Biochemist: How does a binder grip a surface made largely of hydroxyls and amides, which water already satisfies, with only scattered hydrophobic side chains? That is the problem at this site on a stress-response A/B barrel domain-containing protein from Ustilaginales.

The target sequence is: MPVIHVVSFKYKESVSSQERLELYSQFGTFKTQCLYTDNQPYILGLKSSTENTSPENAGKGFHHIFITTFPSQDHVKYYLDKDPVHLAFVDKVKAALDDVFIYDFDV

The starting design, an 88-residue minibinder, is: SKEAEEQKLILLGDYKIALEKIKEYEAGAKKWGVNLDKELAQLKGLAKKLLELIDAKDYDNAEKIATKAAQKRNEIKIKIEEAKAANQ

Structural biologist: Every structure and binding outcome here comes from computational prediction, with nothing measured. The binder's first helix lies along a target helix, meeting Leu21, Tyr24, Ser25, Gly28, Thr29, Thr32 and Gln33. Its third helix reaches the target's Lys31, Thr32 and Gln33, and a loop carrying Leu35, Asn39 and Pro41.

Biochemist: What does Gly13Glu do in the binder's first helix?

Structural biologist: It is predicted to boost binding over the starting design. Glycine only grazes the target's Thr29, whereas glutamate rests against Ser25, Gln26 and Thr29. The side chain probably fills vacant space beside these polar residues, and may also steady the helix, which glycine tends to loosen. This design becomes the running best.

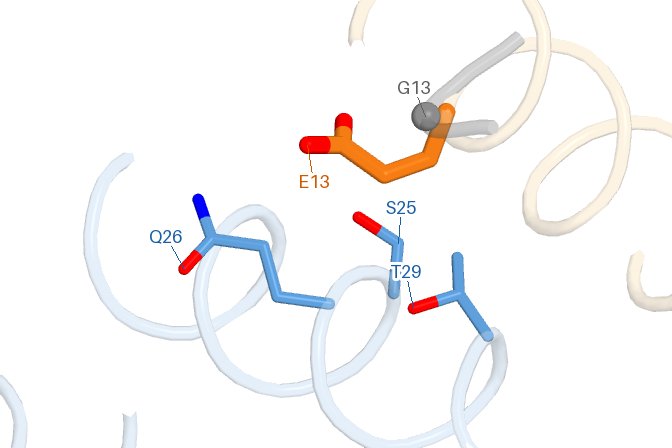
Gly13Glu is shown with the old residue in gray, the new side chain in orange, and target Ser25, Gln26 and Thr29 in blue. Throughout, dashed lines are the polar contacts of just the one model drawn; only those that persist from model to model count as bonds in the text.

Biochemist: With Glu13 carried forward, what about Lys57His in a binder loop?

Structural biologist: Predicted binding is essentially unchanged. Neither side chain keeps in contact with the target, so the interface seems indifferent to this swap. Lys57 stays.

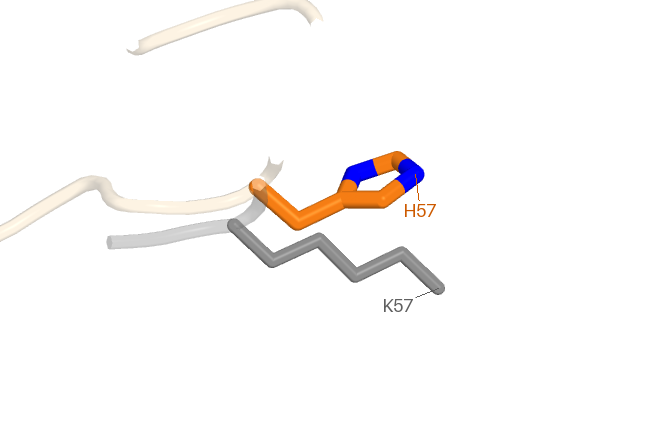
Lys57His is shown with no target residue near enough to draw.

Biochemist: And Leu19Lys, in the first helix?

Structural biologist: That design comes out level with the running best in predicted binding. Trading a hydrophobic side chain for a charged one is chemically drastic, but neither engages the target steadily. The replacement is not kept.

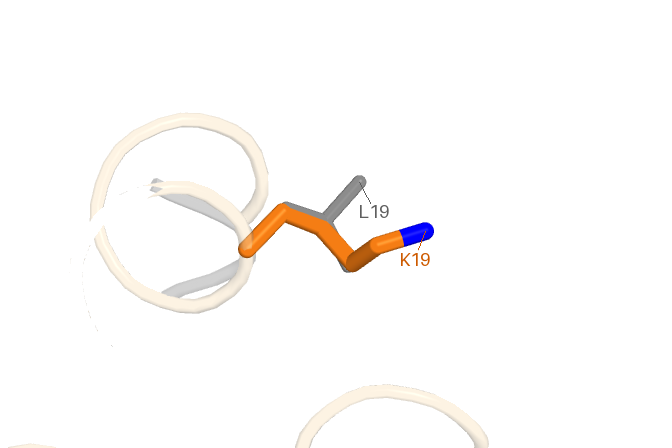
Leu19Lys appears without target residues, as none is close enough.

Biochemist: How does Asp14Met fare in the same helix?

Structural biologist: It is predicted to diminish binding, so Asp14 stays. Aspartate sits against the target's Thr29 and hydrogen-bonds to Thr32. Methionine touches both, plus Gln33, but loses that bond. Elsewhere, hydrogen bonds to target Gln26 and Gln33 appear, while the binder's Ile17, Ala66 and Asn74 each lose some packing. The longer side chain may disturb how both helices sit.

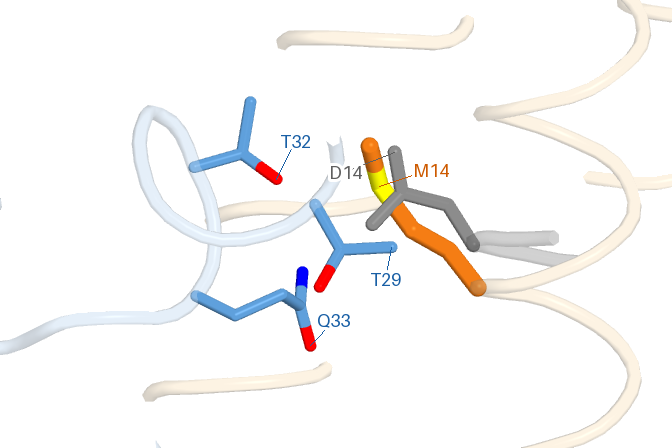
Asp14Met is shown beside target Thr29, Thr32 and Gln33.

Biochemist: What about Asp14Pro at that position?

Structural biologist: The prediction is for little change in binding, and aspartate remains. Proline lies against target Thr29 and Gln33 without the bond to Thr32. The binder's Glu13 and Ile17 lose some packing, but Ile10 gains some, and Ala66 and Thr67 gain hydrogen bonds. Aspartate's bond therefore seems dispensable when the substitute is compact.

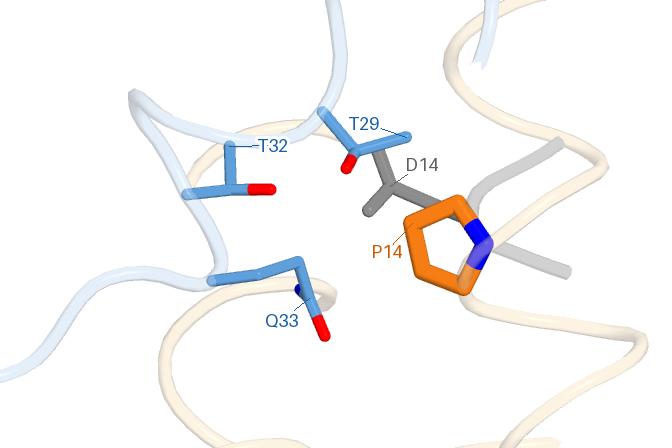
Asp14Pro is drawn with target Thr29, Thr32 and Gln33.

Biochemist: Lys77Asp reverses a charge in the third helix. What follows?

Structural biologist: Computed binding holds about steady. Lysine only brushes the target's Pro84, and aspartate has no lasting contact, which suggests a peripheral position. The binder's Asn74 also slips off target Leu35 at no evident cost. The running best keeps lysine.

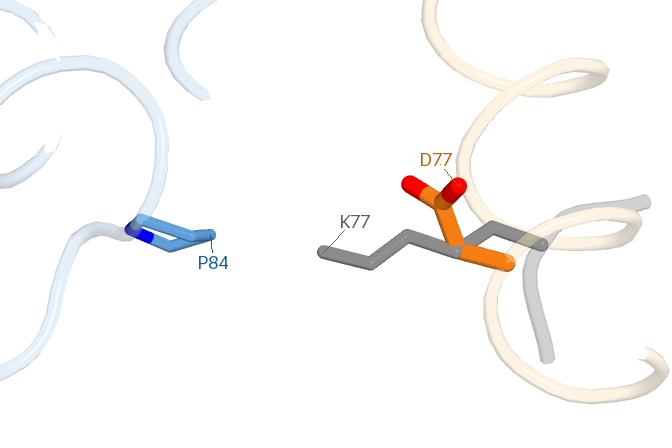
Lys77Asp is shown near target Pro84.

Biochemist: And Gln71Asn, also in the third helix?

Structural biologist: This replacement is predicted to diminish binding sharply and is discarded. Glutamine nestles against the target's Leu35 and Asn39, hydrogen-bonding to the Asn39 backbone and to Gln40. With asparagine, the binder cannot be placed reliably, so its contacts are unknown. Plausibly the same amide, on a chain one methylene shorter, cannot reach the loop.

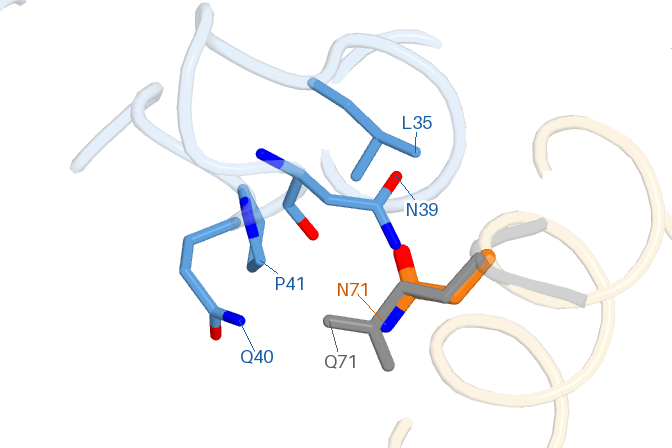
Gln71Asn is laid onto the earlier design's pose, with target Leu35, Asn39, Gln40 and Pro41.

Biochemist: What happens with Arg73Pro, further along that helix?

Structural biologist: Binding is expected to stay much the same, and the design is not adopted. Arginine's hydrogen bond to target Gln33 disappears, and proline makes no stable contact. The binder's Asn74 leaves target Leu35, but its Ile10 meets target Ser25 and its Gln71 backbone bonds to target Asn39. These gains may offset the losses, although proline usually strains a helix.

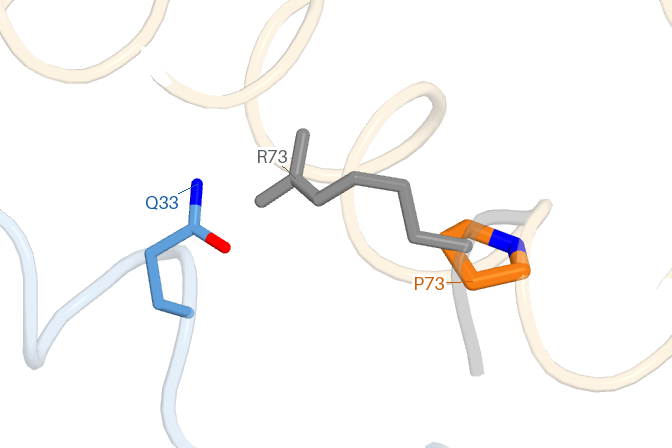
Arg73Pro appears alongside target Gln33.

Biochemist: Back in the first helix, what does Asp14Gln do?

Structural biologist: Predicted binding diminishes greatly, so aspartate is retained. Its contacts with target Thr29 and Thr32 give way to a complex too uncertain to interpret. Since uncharged proline is tolerated, glutamine's extra length is a likelier cause than the missing charge.

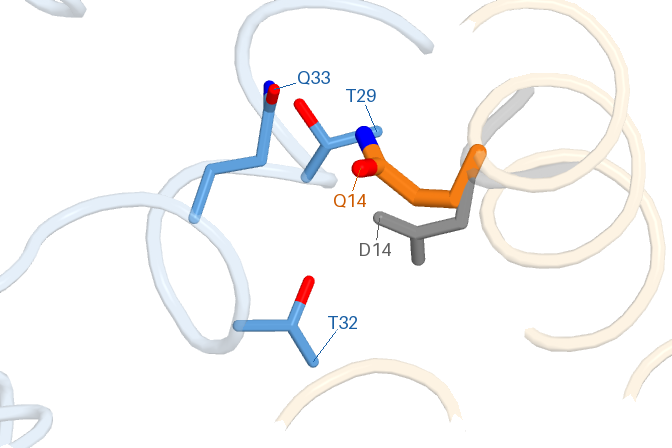
Asp14Gln is superimposed on the earlier design's pose beside target Thr29, Thr32 and Gln33.

Biochemist: How about Glu63Leu in the third helix?

Structural biologist: It makes no appreciable difference to predicted binding. Glutamate forms a salt bridge with the target's Lys31, while leucine merely skims Thr32. The bridge may contribute little, as often happens when water competes for both charges. Glu63 stays.

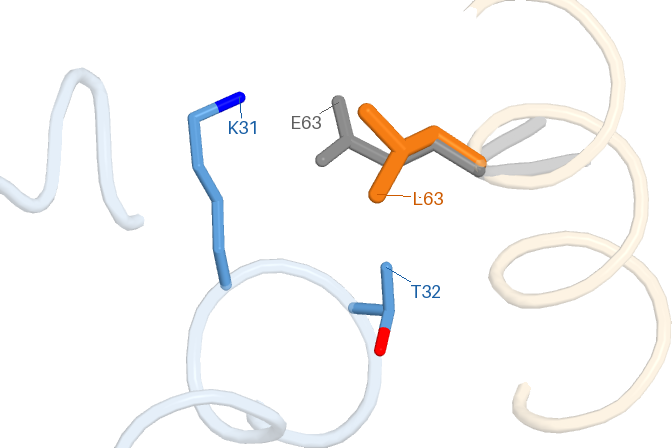
Glu63Leu is shown with target Lys31 and Thr32.

Biochemist: And Ala70Val, in the same helix?

Structural biologist: Valine is predicted to diminish binding and is not kept. Alanine lightly touches the target's Thr32, Gln33 and Leu35. Valine presses more fully on Gln33 and Leu35, but the binder's Ile17, Gln71 and Asn74 lose packing against target Thr29, Asn39 and Leu35, respectively. Its branched side chain may prop the surfaces apart.

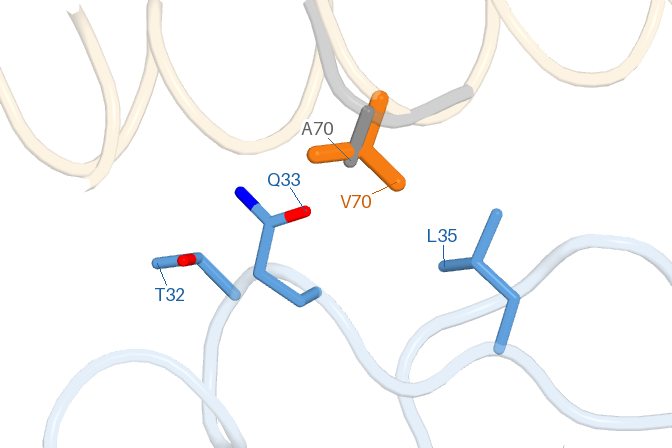
Ala70Val is drawn among target Thr32, Gln33 and Leu35.

Biochemist: What comes of Asn74Ser, a turn further on?

Structural biologist: This design roughly matches the running best in predicted binding, so asparagine remains. Serine gives up the packing against target Leu35 but preserves the hydrogen bond to Asn39. The binder's Glu13 gains a bond to target Ser25, while its Gln71 loses packing against Asn39. A small hydroxyl seems an adequate substitute here.

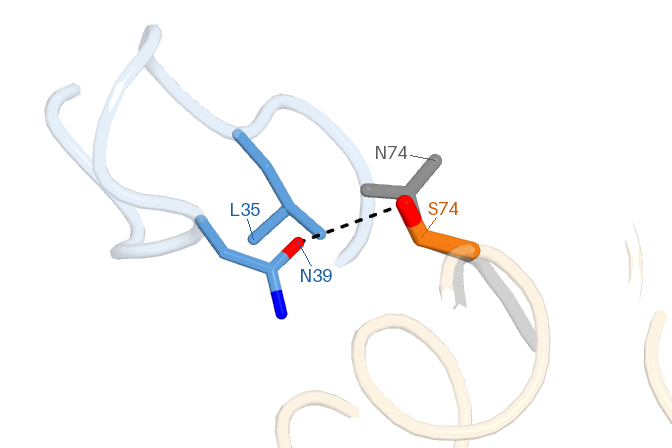
Asn74Ser is shown next to target Leu35 and Asn39.

Biochemist: What about Glu3Asp, near the start of the first helix?

Structural biologist: Modelled binding hardly moves. The charge is conserved, and neither acid has a persistent partner on the target. The replacement is left out.

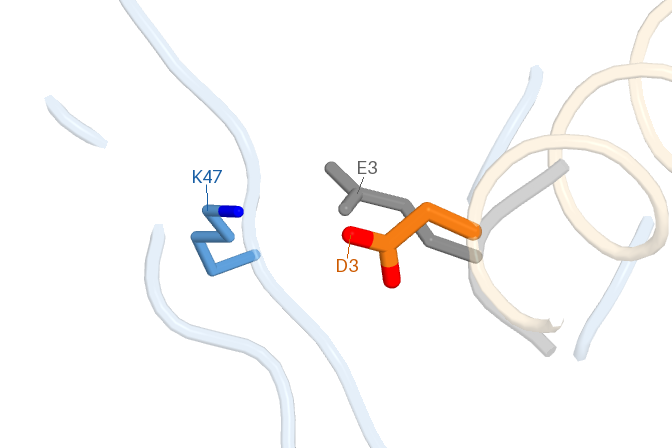
Glu3Asp appears with target Lys47.

Biochemist: How does Gln71Phe turn out in the third helix?

Structural biologist: It is predicted to diminish binding severely, and glutamine stays. No trustworthy arrangement of the complex emerges. A phenyl ring cannot reproduce glutamine's hydrogen bonds to the target's Asn39 backbone and Gln40. Taken with the asparagine design, this suggests that the position needs both reach and a polar tip.

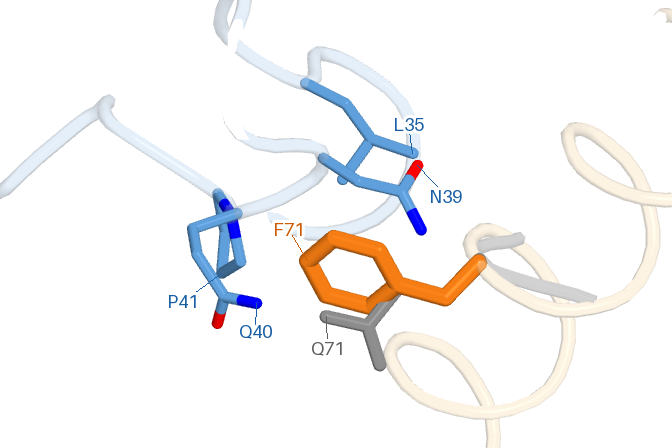
Gln71Phe is overlaid on the earlier design's pose, with target Leu35, Asn39, Gln40 and Pro41.

Biochemist: And Asp14Tyr in the first helix?

Structural biologist: Here the prediction is for greatly diminished binding, so the design is dropped. Aspartate fits against target Thr29 and Thr32, whereas tyrosine leaves the binder's placement unresolved. Crowding would fit the whole series, since methionine, glutamine and tyrosine are all longer than aspartate or proline. Methionine's flexibility may soften its penalty.

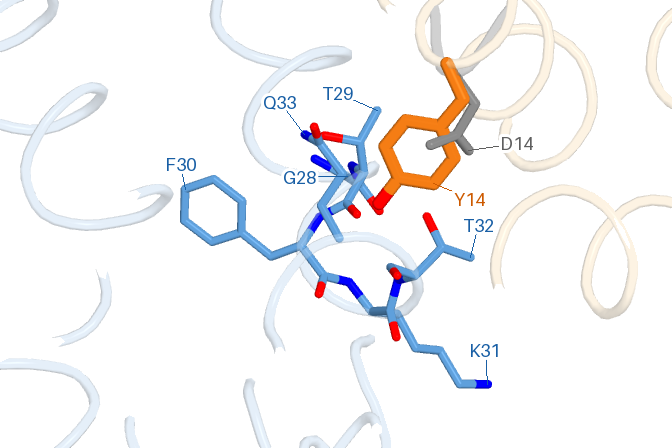
Asp14Tyr is laid onto the earlier design's pose beside target residues Gly28 through Gln33.

Biochemist: What does Thr67His do in the third helix?

Structural biologist: Binding is predicted to diminish steeply, and Thr67 is retained. Threonine rests on the target's Pro41, and histidine keeps that contact while adding Thr32. The contacts alone do not explain the loss. The ring might fit awkwardly or bury a polar nitrogen without a partner.

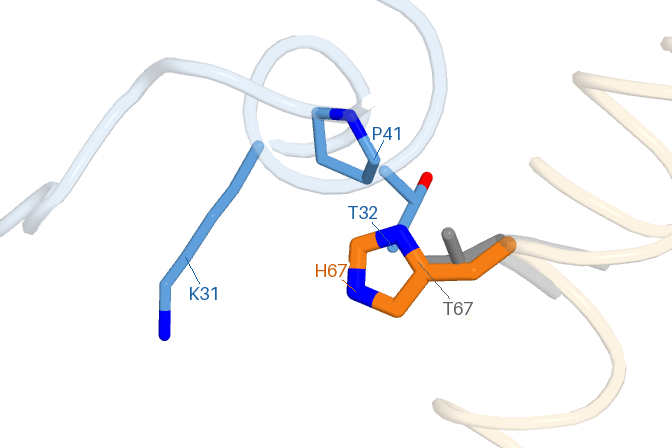
Thr67His is shown with target Lys31, Thr32 and Pro41.

Biochemist: What about Glu3Ile in the first helix?

Structural biologist: Predicted binding is about the same, so glutamate stays. Like both acids at this position, isoleucine forms no steady contact with the target, suggesting that charge matters little here.

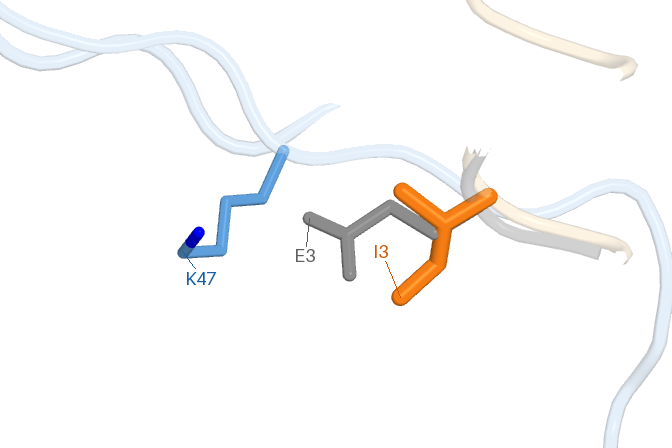
Glu3Ile is drawn with target Lys47.

Biochemist: And Arg73Lys in the third helix?

Structural biologist: Lysine is predicted to boost binding, and this design becomes the running best. Arginine hydrogen-bonds to the target's Gln33, which lysine only grazes, while the binder's Gln71 backbone gains a bond to target Asn39. That bond also appears with proline, without a boost, so it cannot be the whole explanation. Perhaps lysine lets the helix settle against the loop without proline's strain.

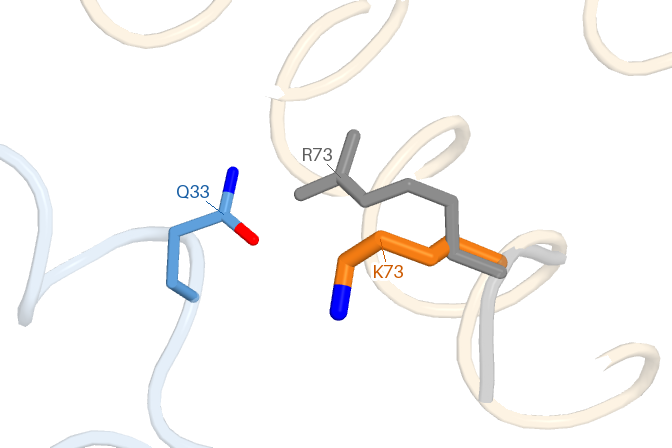
Arg73Lys is shown beside target Gln33.

Biochemist: Which design is best overall?

Structural biologist: The one carrying Gly13Glu and Arg73Lys. Together they are predicted to boost binding greatly over the start, and the interface is modelled with confidence.

Its sequence is: SKEAEEQKLILLEDYKIALEKIKEYEAGAKKWGVNLDKELAQLKGLAKKLLELIDAKDYDNAEKIATKAAQKKNEIKIKIEEAKAANQ

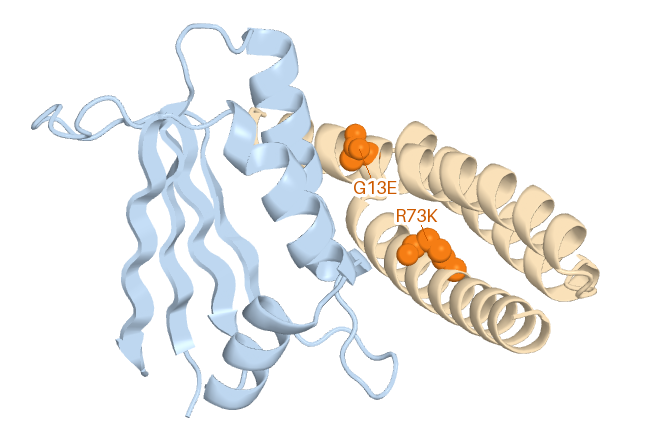
The whole final complex has the target in pale blue, the binder in pale orange, and the side chains that differ from the start as orange spheres.

Biochemist: What, then, does this target want from a binder?

Structural biologist: The predictions favor two closely fitted helices with carefully sized side chains. On the binder's first helix, they favor glutamate over glycine at 13, covering target Ser25, Gln26 and Thr29, and a compact residue such as aspartate at 14. On the third, they favor threonine at 67, a small alanine at 70, glutamine at 71 to hydrogen-bond with the target loop, and lysine at 73. Either asparagine or serine serves at 74.

The binder's Leu9, Ile10, Ile17 and Ala66 supply nonpolar packing, while its Lys2 and Glu6 pair with target Glu51 and Tyr24, though no replacement tests their importance. Binder positions 3, 19, 57, 63 and 77 tolerate the changes tried. The predictions argue against long side chains at 14, added bulk at 67 or 70, and a shorter or aromatic residue at 71. On this surface, a side chain that touches more of the target can still diminish predicted binding.